Side chain choices in a minibinder for a bacterial TRX domain protein

An arginine at the end of a helix, with a tyrosine beside it and several phenylalanines nearby, marks this site on a bacterial spermatogenesis-associated protein 20-like TRX domain-containing protein. Its designed partner is an 83-residue minibinder that faces it with two helices. Every structure and effect described here comes from a computed prediction of the complex, and none is measured.

Target sequence: MTNRLATESSPYLRQHADNPVDWYPWSDEAFRRAREENRPILLSVGYAACHWCHVMAHESFENPRIASLMNERYVSIKVDRQERPDIDEIYQQVSQMMGQGGGWPLTVFLTPQGEPFFGGTYFPRTIAMAAPRSRAC

Starting binder sequence: MKKFSDYENMNPFEVMVFIDNLTGSDKAAMLVEKEMLKAHKEHKQPAKLDYDEDEEIVEIFIVRNGEEYVIAEYDVKDLKKLQ

A model of the two together, with the target as the first chain:
């Protein structure tokens, strides 16, 4: 299943077009959907050469069970910092003001109205805590 | 409540993944994350998660003036009953 990133100009965004996560680009449609369905937004910012962005995608966004949780709970927006440095700059500052530090991949959580309420970077130790279940595909 | 530090800094997505792995229940994962968000809105500060491995209890708490206040507790066996 292909999400809405498939038609984006950014190669970084297109790399995620076949993720099981229903990614939106930064768009009016994404924010309208969040408001209408009263769902918070997961905003993910990265770039093509980002090592940890690739690790996070492989361990989380490419996992169908994890993507199912994200798709049910959030409207998920993916941003290429090289395409939208303005968005990257704003939300890096938001994450730092929330005491969560900066860097990439950056994950920020917004209310359905677009107000940030959590921010931070992806940490490899969190993947270890989310590691193996007894269930296999 | 012995092993707070690693769990307390999880973002909402990490909480869902952690609870899903712990319980095998996506409904439990969403319940706990939604309760943390509700606590955040109600108390106007980030809620935190703790997991006591020995007792198998998940706690949601906030910190006020350096003191911890438990908002909710869940026995893992009860969370596993959620389909």

Each mutant is made from, and compared with, the working design, meaning the best so far. Residues belong to the binder unless identified as the target's.

What does Glu14Asp do in the first helix? It is predicted to be tolerated. The binder settles a little differently, but either acid only grazes target Phe123, so shortening this one probably gives up little. The starting sequence remains the working design.

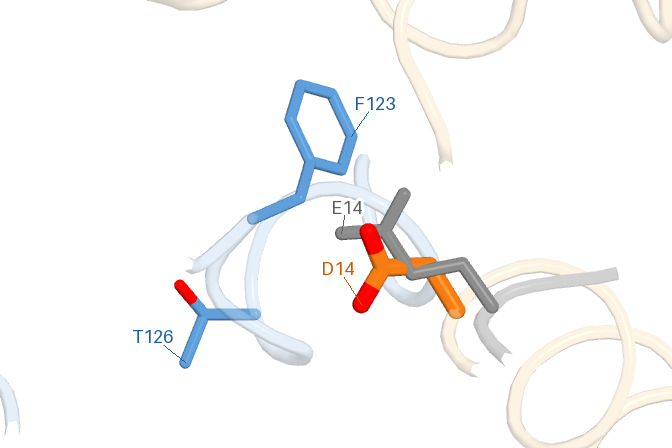
Glu14Asp near target Phe123 and Thr126, with the old side chain gray, the new one orange and target residues blue. Dashes in these pictures mark polar contacts in a single prediction; the text goes by what most predictions agree on, which may be fewer bonds.

What if Glu14Asp comes with Glu33Val in the second helix? Predicted binding is reduced, and the pair is dropped. Glu33 forms a salt bridge with target Arg73 and a hydrogen bond with target Tyr74, neither of which a valine side chain can supply. The mutant cannot be placed reliably, but since Glu14Asp alone is tolerated, Glu33Val is the likely cause.

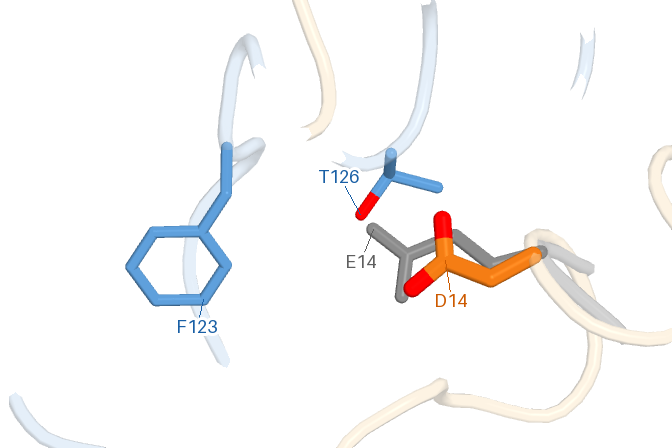
Glu14Asp near target Phe123 and Thr126, with the mutant overlaid on the earlier design's pose.

How does Met36Phe fare in the second helix? The modelled interaction gets stronger. Methionine has no consistent partner, whereas phenylalanine rests against target Phe118, and Phe13 also gains contact with target Met56. The meeting of two aromatic rings plausibly buries more nonpolar surface. Phe36 joins the working design.

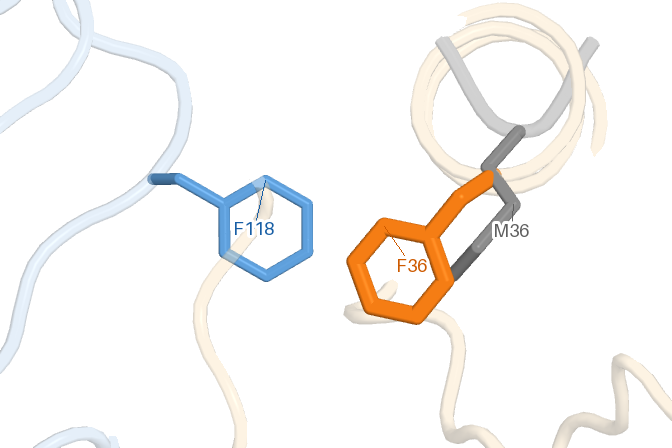
Met36Phe beside target Phe118.

What follows from Asn9Val in a loop and His40Trp in the second helix? Together they are predicted to be harmful, and neither is kept. In an altered pose, Val9 meets target Gln100 and Phe118, where Asn9 only brushes target Phe123. Trp40 stays against target Phe117 but loses histidine's hydrogen bond to that residue's backbone and its contact with target Phe118, which may outweigh the gain.

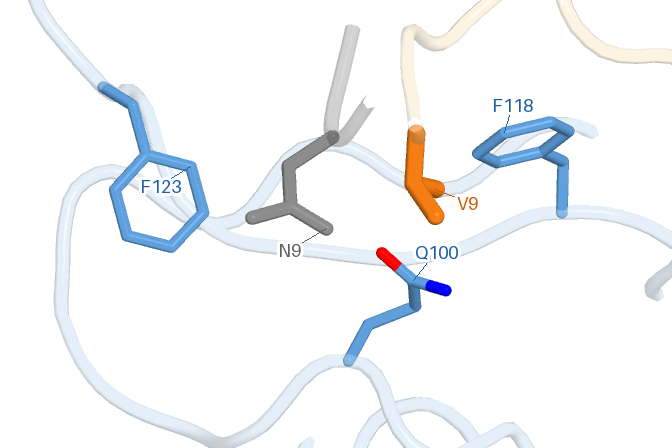
Asn9Val with target Gln100, Phe118 and Phe123.

How do Asn21Asp in the first helix and Met30Ile in the second compare? Predicted affinity is higher, and both are carried forward. The binder repositions, yet Ile30 touches target Leu69 and Glu72 just as methionine does, and neither residue at position 21 has a steady partner in this comparison. These contacts leave the gain unexplained.

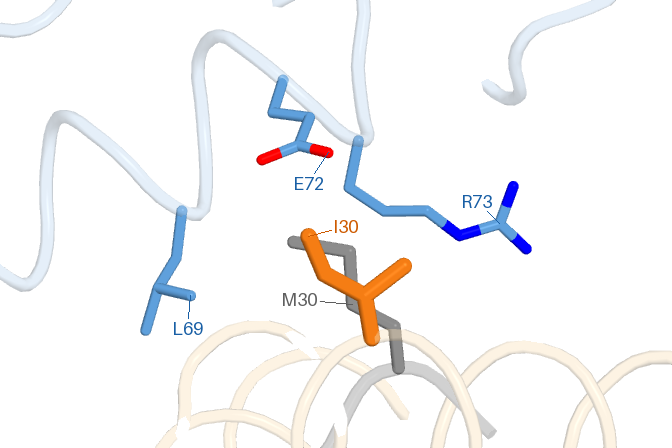
Met30Ile with target Leu69, Glu72 and Arg73.

What happens with Glu33Asp and, in the first strand, Asp50Pro? Predicted binding is greatly reduced, so the working design stands. Glu33 pairs with target Arg73 and Asp50 with target Arg133, while the mutant has no dependable bound structure. A shorter acid may reach less well, and proline removes a charge and can disrupt a strand, but their effects cannot be separated.

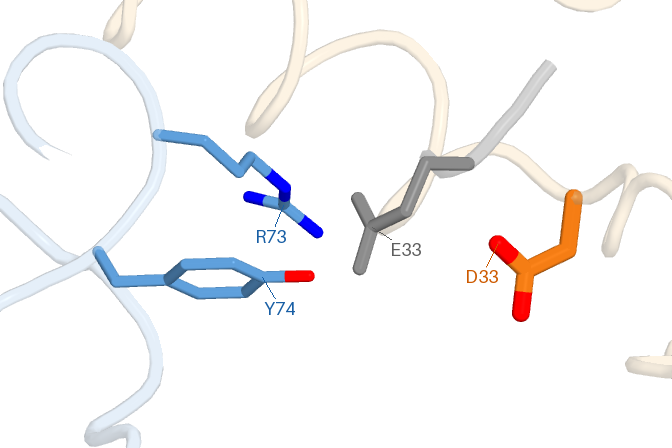
Glu33Asp near target Arg73 and Tyr74, with the mutant overlaid on the earlier design's pose.

What is the effect of Glu14Gln with Leu37Ile in the second helix? The pair is predicted to be advantageous and enters the working design. Gln14 gives up a hydrogen bond to the backbone of target Phe123 but lies against that residue and target Ile127. Ile37 keeps target Phe117 while losing target Pro40 in this model. As the binder moves, Phe13 gains target Phe123, and Met16 and Asp20 lose some packing. Neither substitution can take sole credit.

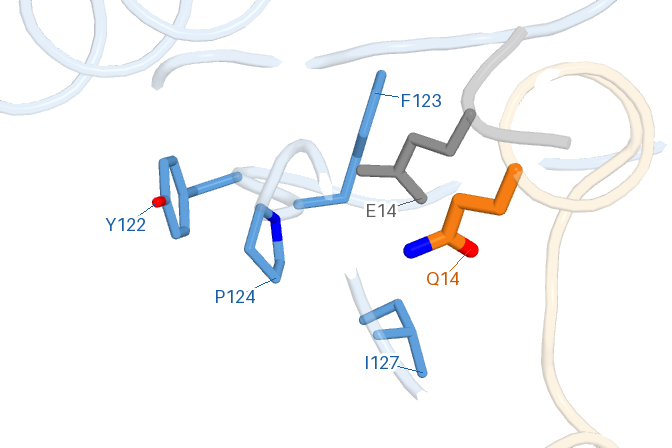
Glu14Gln among target Tyr122, Phe123, Pro124 and Ile127.

Where do Asp6Ser in a loop and Lys41Ile in the second helix lead? Predicted binding is improved, and both stay. Position 6 only skims target Ile127 either way. Ile41, however, reaches target Phe117, where lysine has no stable contact. Added nonpolar packing is a reasonable explanation, although it is not tested alone.

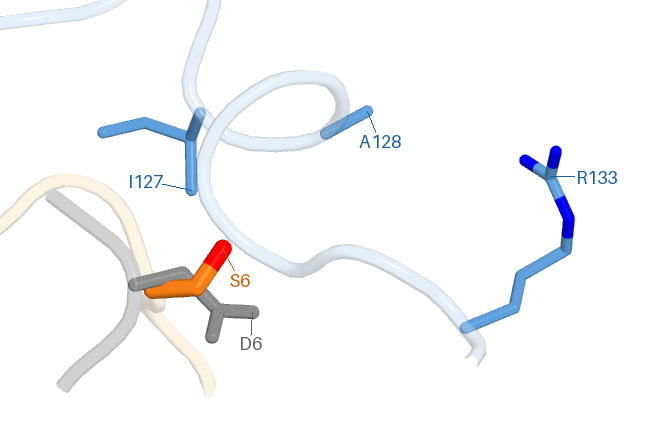
Asp6Ser near target Ile127, Ala128 and Arg133.

What about Asn11Met, just before the first helix, with Asp26Ala in the second? The modelled interaction gets much weaker, and the mutant is set aside. Met11 keeps target Phe109 but trades target Phe118 for Thr107. Ala26 removes a negative charge near target Glu72 and lightly touches target Leu69. The binder also shifts, parting Phe13 from target Ser60 and Ile66, and Met10 from target Ile127. This rearrangement may cost more than the charge relief and new contacts return.

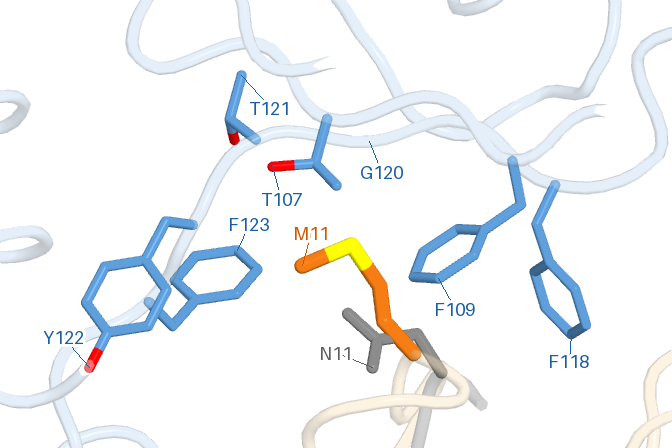
Asn11Met with surrounding target residues, including Thr107, Phe109, Phe118 and Phe123.

How does the design respond to Gln14Asn plus the loop substitution Lys44Asn? Predicted affinity is lower, so neither is retained. In the working design, Gln14 now hydrogen bonds to the backbone of target Pro124. Asn14 preserves that bond but leans on target Ile127 instead of Phe123. Position 44 has no lasting contact in either form, so lost packing against the ring is a possible, unproven cause.

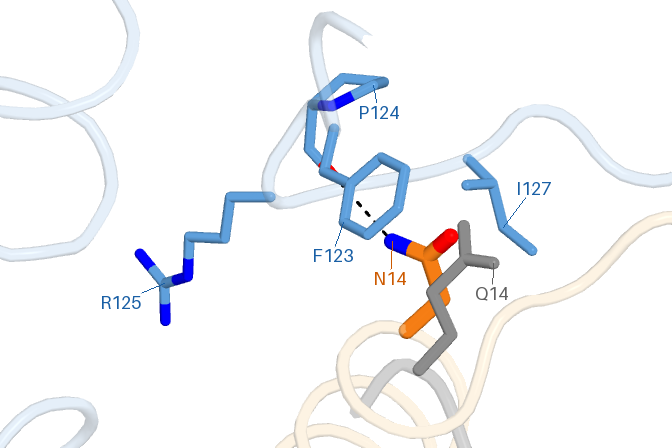
Gln14Asn with target Phe123, Pro124, Arg125 and Ile127.

What comes of Asp20Tyr and Asp21His, neighbors in the first helix? They are predicted to be damaging and are left out. In the working design, Asp20 forms a salt bridge with target Arg65, and Asp21 now forms one with target Arg125. Tyr20 still hydrogen bonds to target Arg65 and touches target Leu69, but His21 finds no regular partner. Although the repositioned binder pairs Asp26 with target Arg65, this apparently does not replace the lost bridges.

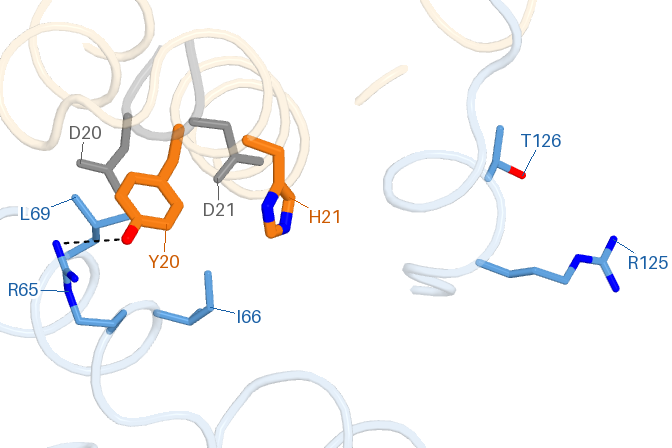
Asp20Tyr and Asp21His with target Arg65, Ile66, Leu69, Arg125 and Thr126.

What do Asp21Trp and Ile30Lys do together? Predicted affinity is far lower, and the working design is unchanged. Trp21 exchanges the salt bridge to target Arg125 for contact with target Met129. Lys30 gains a bridge to target Glu72 but also lies against the positive target Arg73, and Phe13 leaves target Phe123 as the binder moves. Any of these changes could contribute, and a new salt bridge evidently guarantees no predicted gain.

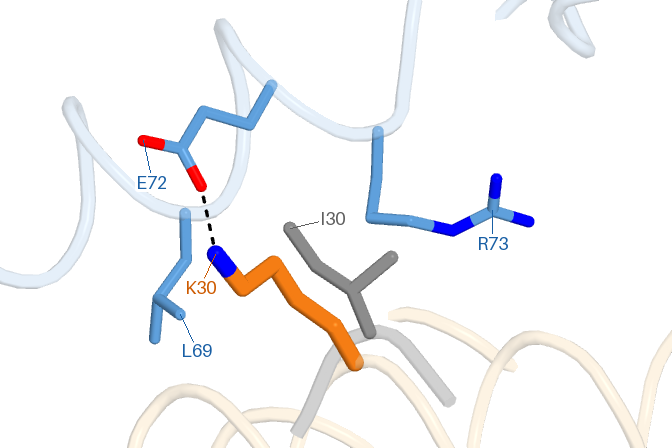
Ile30Lys with target Leu69, Glu72 and Arg73.

How does Lys34Leu in the second helix perform on its own? It is predicted to be very harmful, so Lys34 stays. Both side chains lie along target Arg73, and leucine removes the close approach of two positive charges. Glu8 even gains a salt bridge to target Arg133. The contacts do not account for this large loss.

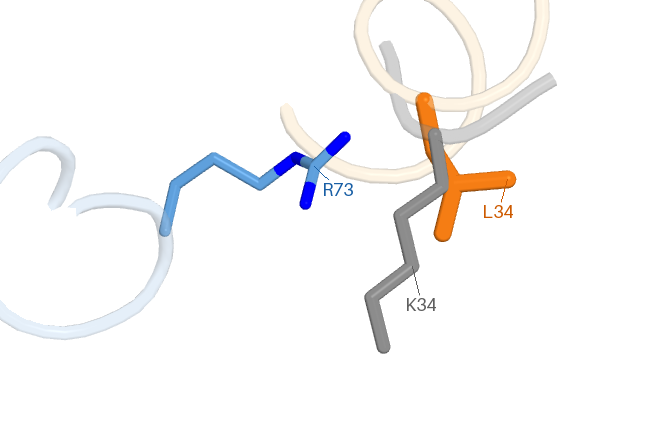
Lys34Leu beside target Arg73.

What results from combining Gln14Asn and Glu33Asp? Predicted binding is sharply reduced, and neither is adopted. Asn14 again swaps target Phe123 for Ile127. Asp33 retains the salt bridge to target Arg73 and the hydrogen bond to target Tyr74, but loses packing against the tyrosine as the binder resettles. The drop exceeds that of the other Gln14Asn mutant, suggesting that length matters at position 33 as well as charge.

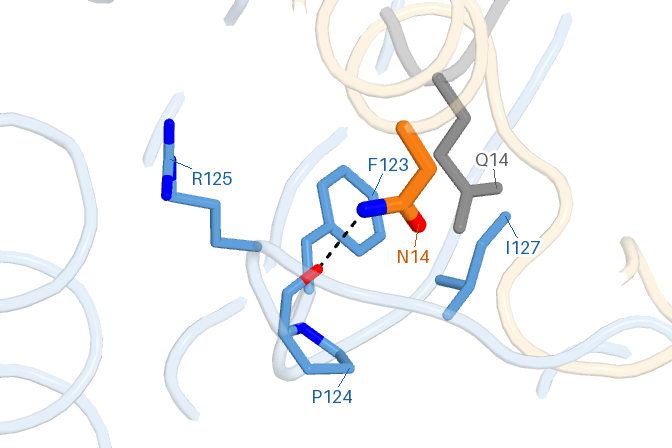
Gln14Asn near target Phe123, Pro124, Arg125 and Ile127.

What is the outcome of Glu33Tyr with Ile41Asn? The modelled interaction gets far weaker, and both are discarded. No trustworthy pose emerges, so only the old contacts offer clues. Tyrosine lacks the charge that pairs with target Arg73, and polar asparagine is probably a poor replacement for isoleucine against target Phe117.

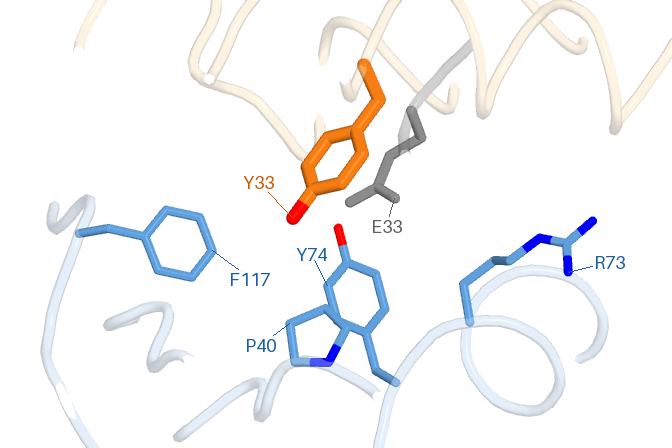
Glu33Tyr with target Pro40, Arg73, Tyr74 and Phe117.

How do Phe13Leu and Met16Phe work out in the first helix? Predicted affinity is lower, and the working design holds. Leu13 remains among target Leu42, Met70, Phe109 and Phe123 but no longer reaches target Ser60 or Ile66. Phe16 keeps target Leu69 and Arg73 while losing target Met70 and Tyr74, and the binder's placement changes. The pocket may prefer a large ring with a flexible neighbor, though neither substitution is tested alone.

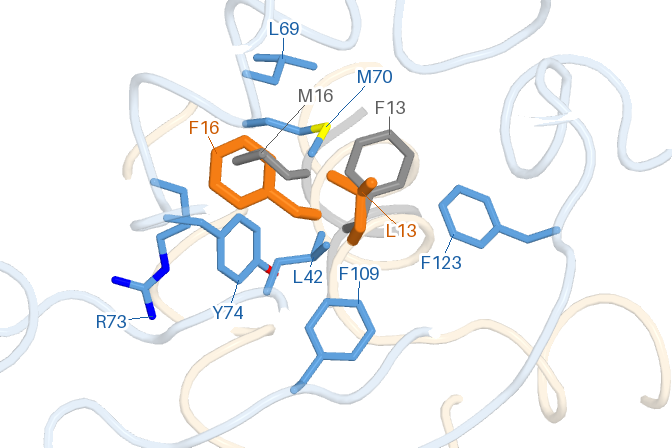
Phe13Leu and Met16Phe among target Leu42, Leu69, Met70, Arg73, Tyr74, Phe109 and Phe123.

The best design overall carries Asp6Ser, Glu14Gln, Asn21Asp, Met30Ile, Met36Phe, Leu37Ile and Lys41Ile. Its predicted binding is greatly improved over the start, and its interface is modelled with confidence.

Final binder sequence: MKKFSSYENMNPFQVMVFIDDLTGSDKAAILVEKEFIKAHIEHKQPAKLDYDEDEEIVEIFIVRNGEEYVIAEYDVKDLKKLQ

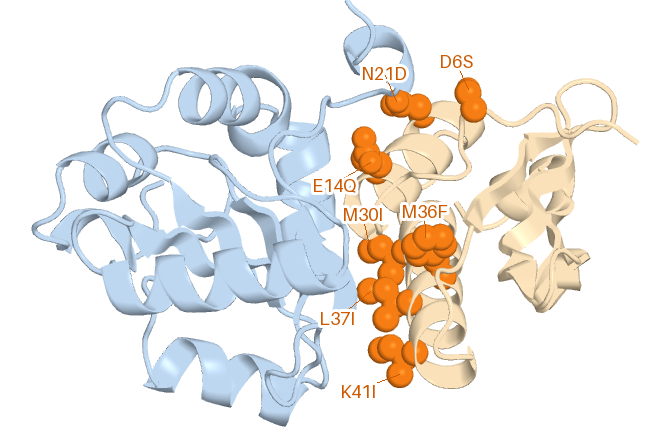
The final complex, with the target pale blue, the binder pale orange and side chains that differ from the start as orange spheres.

The predictions favor a nonpolar center, with Phe13 in the pocket lined by target Leu42, Ile66, Met70, Phe109 and Phe123, and flexible Met16 alongside. Asn11 and Pro12 cover target Phe109 and Phe118, while Ile37, His40 and Ile41 gather around target Phe117, with histidine adding a backbone hydrogen bond. Phenylalanine is favored at position 36, although its contact with target Phe118 does not persist in the final model.

Around this center, the predictions favor acids facing the target's arginines: Glu33 at target Arg73, Asp20 at target Arg65 and Asp21 at target Arg125. They also favor keeping Gln14 by target Phe123, Ile30 by target Glu72, and Lys34 despite its positive neighbor. Changes to avoid include shortening or neutralizing Glu33, putting rings in place of Asp20 and Asp21, enlarging Asn11 or His40, and placing leucine at position 34. Most of these cautions rest on paired substitutions, so they are less certain for any single position.